Mutations in a nanobody directed at chloroplast ribosomal protein S8

The nanobody covers a patch of strands and loops on the chloroplastic 30S ribosomal protein S8 of Rhodosorus marinus, a surface that mixes nonpolar and charged side chains. Nothing here is measured: every structure and every effect on binding comes from computational prediction.

Target sequence: MRPPRMGKQMGFDHMSALLSRLNIAGRSGKATIKIPRSLEIQQTINVLLKEGFIRGVTPFGNGMYDHHYYKVHLKFDDKGLPVVKTARRISKPGRSIEVEIKYLPPCMNGLGIFLLKTRKYGVLSDKDARRLQADGELLGLVF

Starting nanobody: EVQLVESGGGVVQPGGSLRLSCVASRISLSTDITAWYRQTPGNQRDWLATIIIKVPPMYADSVKGRFTVSRDNAKNTVYLQMNSLRPEDTALYYCRDYQSGYWGQGTLVTVSS

Co-folded model of the target and the binder:
Amino acid sequence: MRPPRMGKQMGFDHMSALLSRLNIAGRSGKATIKIPRSLEIQQTINVLLKEGFIRGVTPFGNGMYDHHYYKVHLKFDDKGLPVVKTARRISKPGRSIEVEIKYLPPCMNGLGIFLLKTRKYGVLSDKDARRLQADGELLGLVF
Amino acid sequence: EVQLVESGGGVVQPGGSLRLSCVASRISLSTDITAWYRQTPGNQRDWLATIIIKVPPMYADSVKGRFTVSRDNAKNTVYLQMNSLRPEDTALYYCRDYQSGYWGQGTLVTVSS
Repeated sequence: MRPPRMGKQMGFDHMSALLSRLNIAGRSGKATIKIPRSLEIQQTINVLLKEGFIRGVTPFGNGMYDHHYYKVHLKFDDKGLPVVKTARRISKPGRSIEVEIKYLPPCMNGLGIFLLKTRKYGVLSDKDARRLQADGELLGLVF
Repeated sequence: EVQLVESGGGVVQPGGSLRLSCVASRISLSTDITAWYRQTPGNQRDWLATIIIKVPPMYADSVKGRFTVSRDNAKNTVYLQMNSLRPEDTALYYCRDYQSGYWGQGTLVTVSS
């Protein structure tokens, strides 16, 4: 069995894949999604876990290439609905959107988060970016 | 070059309404984030409302229920409908396109008692 071609192709956007899979799997009721490992994905998953949007994350691989992927465990509320209602990519490769945190509003009045890629701290939620006064690239949003 | 032009400001009595427009050249406002801010002399720009395609609009608590942000794709225009205006709404109103980072020059709203 060969690993998926995701993340190995020029121009492939791992962040878009993560956010898209969160949307699709949540709506279909899937308990987990797989995503190729990268530093940006690791940092984003840590934010999602800290903010309570996912249940957990475990390393995943197919034998010889152990831990090439994360398995992300999705979170559902007591009614069986996905905790992640919407996950949307904002900045894309070649179309970076830089924001100043002081002008970035709370996502959905605080019910969601914006994901920012900061130079000093890596990927943060808008909540942590505001506390640390860190500007950055607006990667996307989750709520 | 990207240009953002706000319009629709003016003088209105308390309780009145105005509709502001933000028109962009060379970029599509329908695929990006557009937000409205306002500024009084000596203060920072305050966020009011944000519109992102396929996301519910977001509003600051101070204007929720009174202001509505909307979009006309055919005209590449984002609107701010302001109802039940109060004297404290007097300010210079700006739109911002987040992809370019550009601000418009602003449109003045005066709510005179």

Numbering runs sequentially along each chain and follows no antibody scheme. At the start, nanobody D32 and R96 form salt bridges with target R95 and E100, respectively. CDR2 lies over target R88, M108, F114 and L141, while the framework meets target Y103 and P105. All mutations are in the nanobody and are made on the working design, the best one so far.

With M58→Q/Q99→D, the nanobody is much less likely to bind, by the model, and the starting sequence remains the working design. Beforehand, M58 rests against target M108 and F114, and Q99 against target R95 and I97. The mutant cannot be placed reliably, and this design alone cannot say which mutation is responsible.

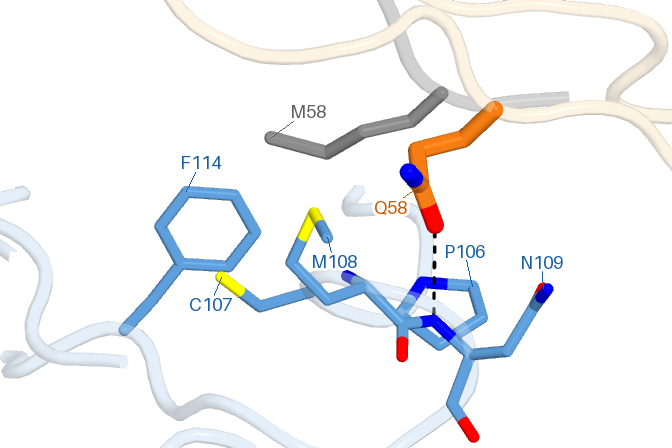
M58→Q near target P106, C107, M108, N109 and F114, with the old side chain gray, the new one orange and target residues blue. The close-ups each come from a single predicted structure, whose polar contacts are dashed; only those that persist from model to model count as bonds in the text.

I53→T/Y98→F is predicted to strengthen binding and gives a new working design. Where I53 only grazes target R88, T53 hydrogen bonds to it through the backbone. F98, lacking the hydroxyl, gives up a hydrogen bond to the target Y103 backbone but keeps target V99 and adds P105, suitable neighbours for a nonpolar ring. Elsewhere, nanobody W47 gains target P106 and nanobody M58 loses target F114. Neither mutation can be credited separately.

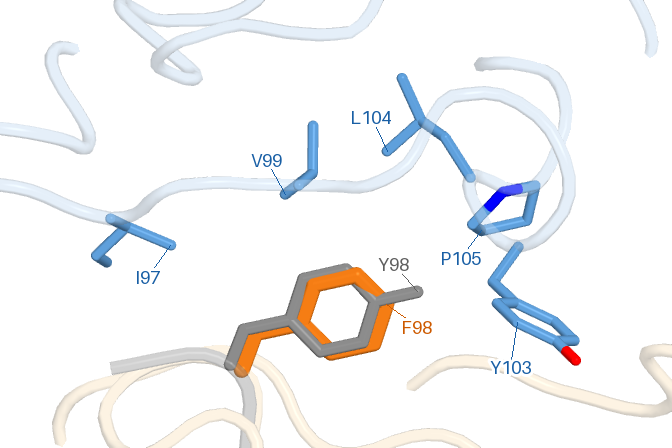
Y98→F among target I97, V99, Y103, L104 and P105.

M58→Q alone is predicted to weaken binding greatly and is discarded. The methionine lies against target C107 and M108, and with glutamine no dependable complex emerges. A polar amide probably substitutes poorly in this nonpolar contact, which could also account for the result of M58→Q/Q99→D.

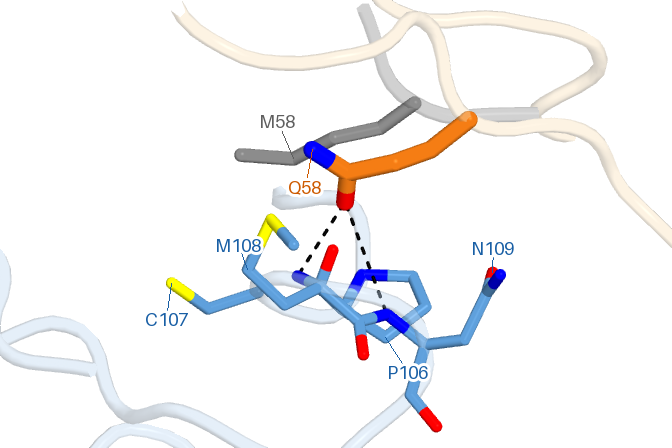
M58→Q beside target P106, C107, M108 and N109.

The S30→P/M58→Q design is predicted to bind more weakly and is not kept. Q58 retains target M108 and hydrogen bonds to the target N109 backbone, but loses target C107. New contacts elsewhere, with target R88, Y103 and L141, do not make up the difference. Proline appears to soften the cost of M58→Q, perhaps by shaping CDR1, since neither S30 nor P30 touches the target consistently.

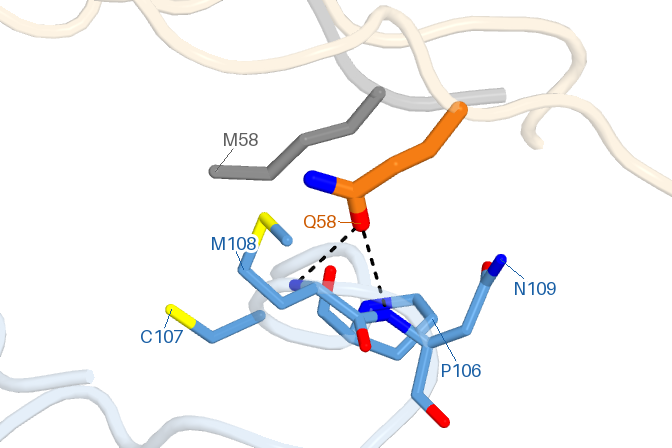
M58→Q in the S30→P/M58→Q design, with target P106 to N109.

Y59→S/R96→Q makes binding far less likely, by the model, and is dropped. Y59 has only a glancing contact with target N109, whereas R96 pairs with target E100. Removal of that salt bridge is a plausible cause, but the mutant has no reliable placement and the two effects are not separated.

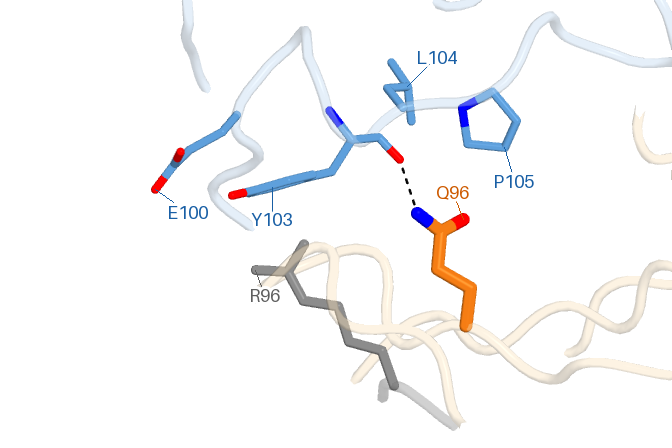
R96→Q near target E100, Y103, L104 and P105.

For F98→L, the prediction is much weaker binding, so phenylalanine stays. Its ring sits against target V99 and P105, and the smaller leucine may be unable to span them. The modelled complex is too uncertain to confirm this.

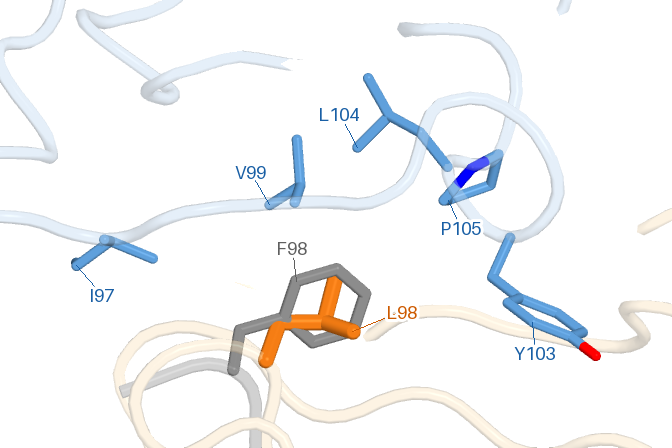
F98→L with target I97, V99, Y103, L104 and P105.

The I33→M/Q99→D design is predicted to bind more tightly and becomes the working design. The longer, flexible M33 exchanges target I90 for the hydrophobic group of P105, F114 and L138. D99 turns a hydrogen bond with target R95 into a salt bridge. Both changes make chemical sense, although their shares of the gain are unknown.

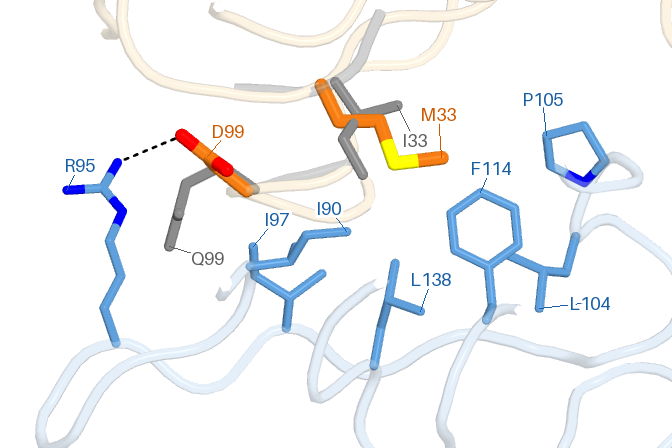
I33→M/Q99→D with target I90, R95, I97, P105, F114 and L138.

P56→A/F98→I is predicted to weaken binding sharply, and neither mutation is retained. P56 only brushes target M108 and F143, while F98 covers target V99 and P105. No trustworthy arrangement is found for the mutant. The resemblance to F98→L points to loss of the ring, though P56→A may contribute.

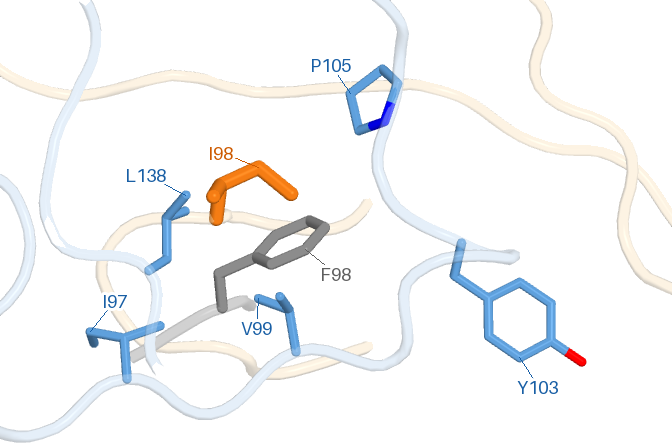
F98→I near target I97, V99, Y103, P105 and L138.

D32→R is predicted to strengthen binding and is carried forward. By this stage D32 no longer has its initial salt bridge and merely skims target I90. R32 hydrogen bonds to the backbone of target I90 and R95 and lies along target R95 and I97. These contacts apparently outweigh the cost of bringing two positive charges together.

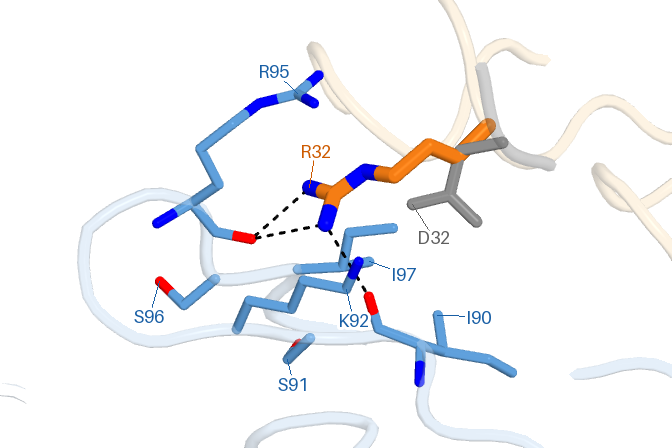
D32→R against target I90, S91, K92, R95, S96 and I97.

With T31→S, the nanobody is predicted to bind more weakly, and threonine is kept. T31 has no persistent target contact, and S31 comes just within reach of target R95. The contacts do not explain the loss.

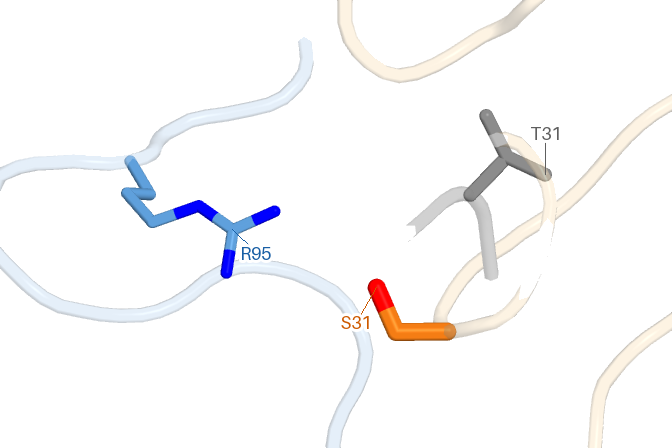
T31→S near target R95, with the old nanobody laid onto the new pose.

The model makes the I52→L/Y59→G design much less likely to bind, and it is set aside. Residue 52 moves from target F114 to R88 and I90, and residue 59 loses its backbone hydrogen bond to target N109. Contacts appear elsewhere with target F114, R88 and M108, but nanobody R32 loses its hydrogen bonds to the target backbone and its contact with target I97. Either mutation may shift the nanobody at the expense of CDR1.

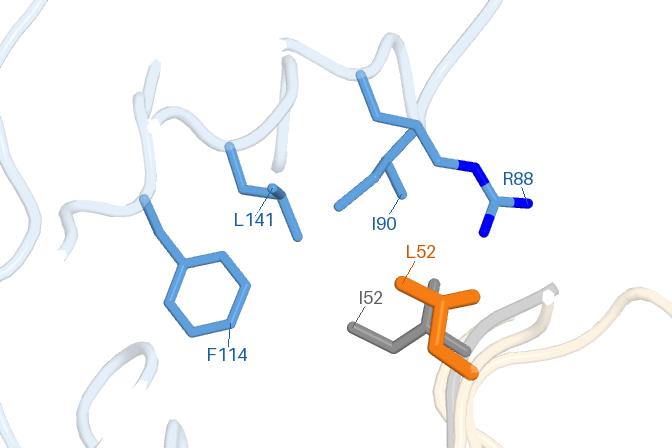
I52→L among target R88, I90, F114 and L141.

R32→L/V55→Y is predicted to weaken binding severely and is rejected. Leucine cannot supply the arginine's hydrogen bonds to target I90 and R95, and tyrosine may be too bulky where V55 meets target L141. Without a credible model of the complex, both explanations remain open.

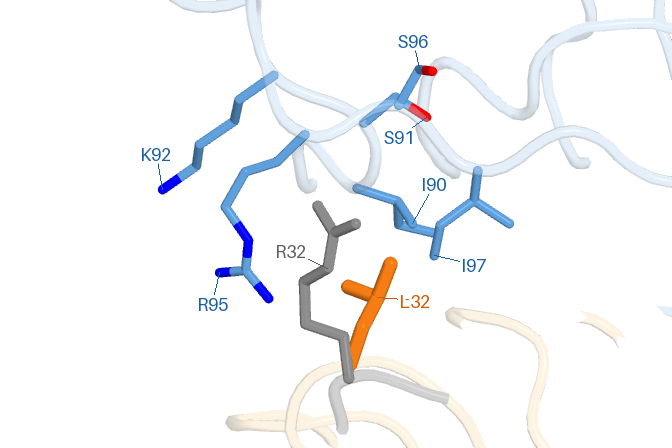
R32→L near target I90, R95 and I97, with the variant laid onto the earlier design's pose.

V55→L gives a design predicted to bind far more weakly, so valine remains. L55 keeps target L141 and adds T86, but the rest of the interface changes as it does with I52→L/Y59→G, including the same losses at nanobody R32. A larger side chain here seems to displace the nanobody enough to disturb another loop.

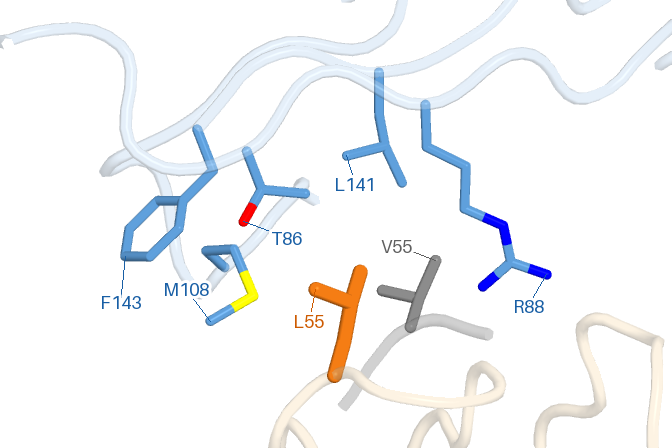
V55→L with target T86, R88, M108, L141 and F143.

L29→R makes the nanobody more likely to bind, by the model, and enters the working design. L29 has no lasting contact, whereas R29 lies against target R95 despite their like charges. Arginines can stack their flat ends, which may explain why this pairing is favored.

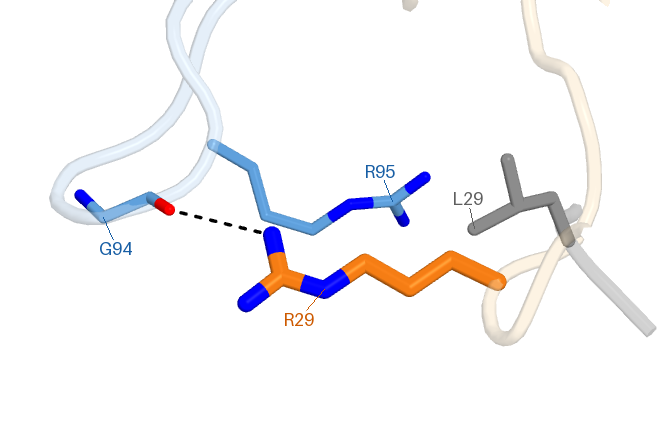
L29→R beside target G94 and R95.

Y59→L leaves predicted binding essentially unchanged, and the working design keeps tyrosine. Both residues hydrogen bond to target N109 through their backbone, which presumably makes the aromatic ring dispensable.

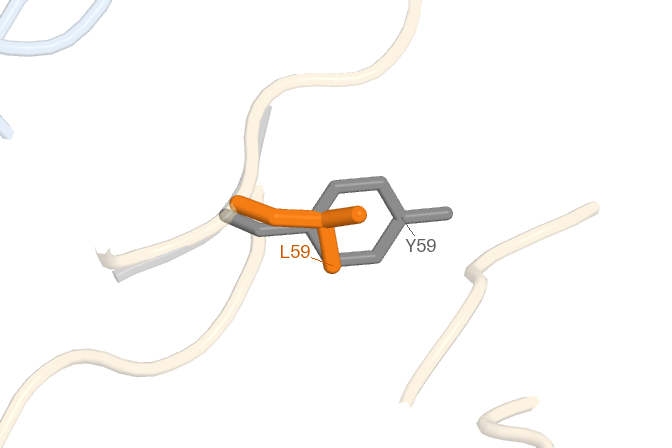
Y59→L, with no target residue close enough to be drawn.

D99→T is predicted to weaken binding greatly and is not adopted. The salt bridge to target R95 disappears, and T99 only grazes target I97. Nanobody R29 also loses contact with target R95, and nanobody R32 loses its hydrogen bond to that residue's backbone. The aspartate probably holds this cluster of arginines together by offsetting its charge.

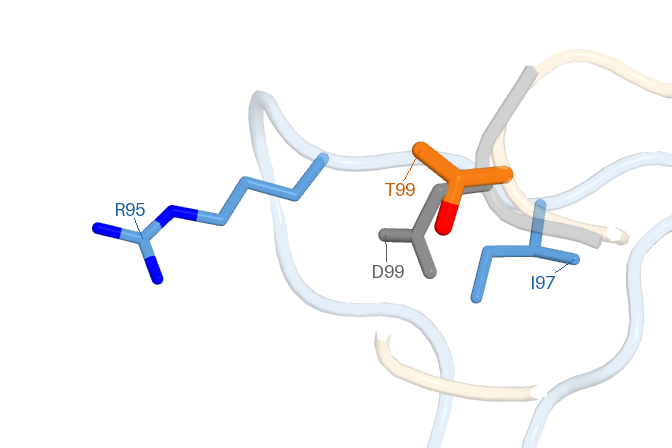
D99→T near target R95 and I97.

The best design overall carries L29→R/D32→R/I33→M/I53→T/Y98→F/Q99→D. It is predicted to bind much more tightly than the starting nanobody, and its interface is modelled with confidence.

Final nanobody: EVQLVESGGGVVQPGGSLRLSCVASRISRSTRMTAWYRQTPGNQRDWLATIITKVPPMYADSVKGRFTVSRDNAKNTVYLQMNSLRPEDTALYYCRDFDSGYWGQGTLVTVSS

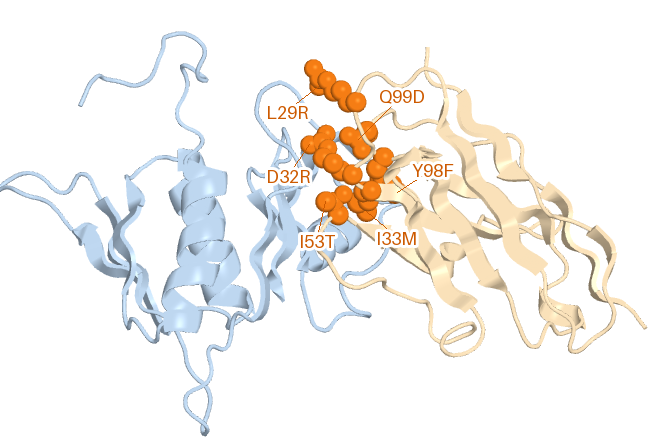
The whole final complex, with the target pale blue, the nanobody pale orange and side chains that differ from the start as orange spheres.

The predictions favor a binder that surrounds target R95, with an acidic side chain at nanobody position 99 and arginines at 29 and 32. They also favor nonpolar cover of the neighbouring surface: an aromatic ring at 98 against target V99 and P105, and methionine at 58 against target C107 and M108. Methionine at 33, on target P105 and L138, isoleucine at 52, on target F114, and arginine at 96, opposite target E100, fit this picture, although each is changed only alongside another mutation. Framework Y37, W47 and W103 meet target Y103, P105 and P106 but are untested.

By the model, the changes to avoid are removing the charge at nanobody position 99, replacing the ring at 98 with a branched aliphatic side chain, placing glutamine at 58 or serine at 31, and enlarging the compact valine at 55 beside target L141. Position 59 binds through its backbone and tolerates leucine. An added local contact is not enough for a predicted gain when the hydrogen bonds from nanobody R32 to the target backbone are lost along the way.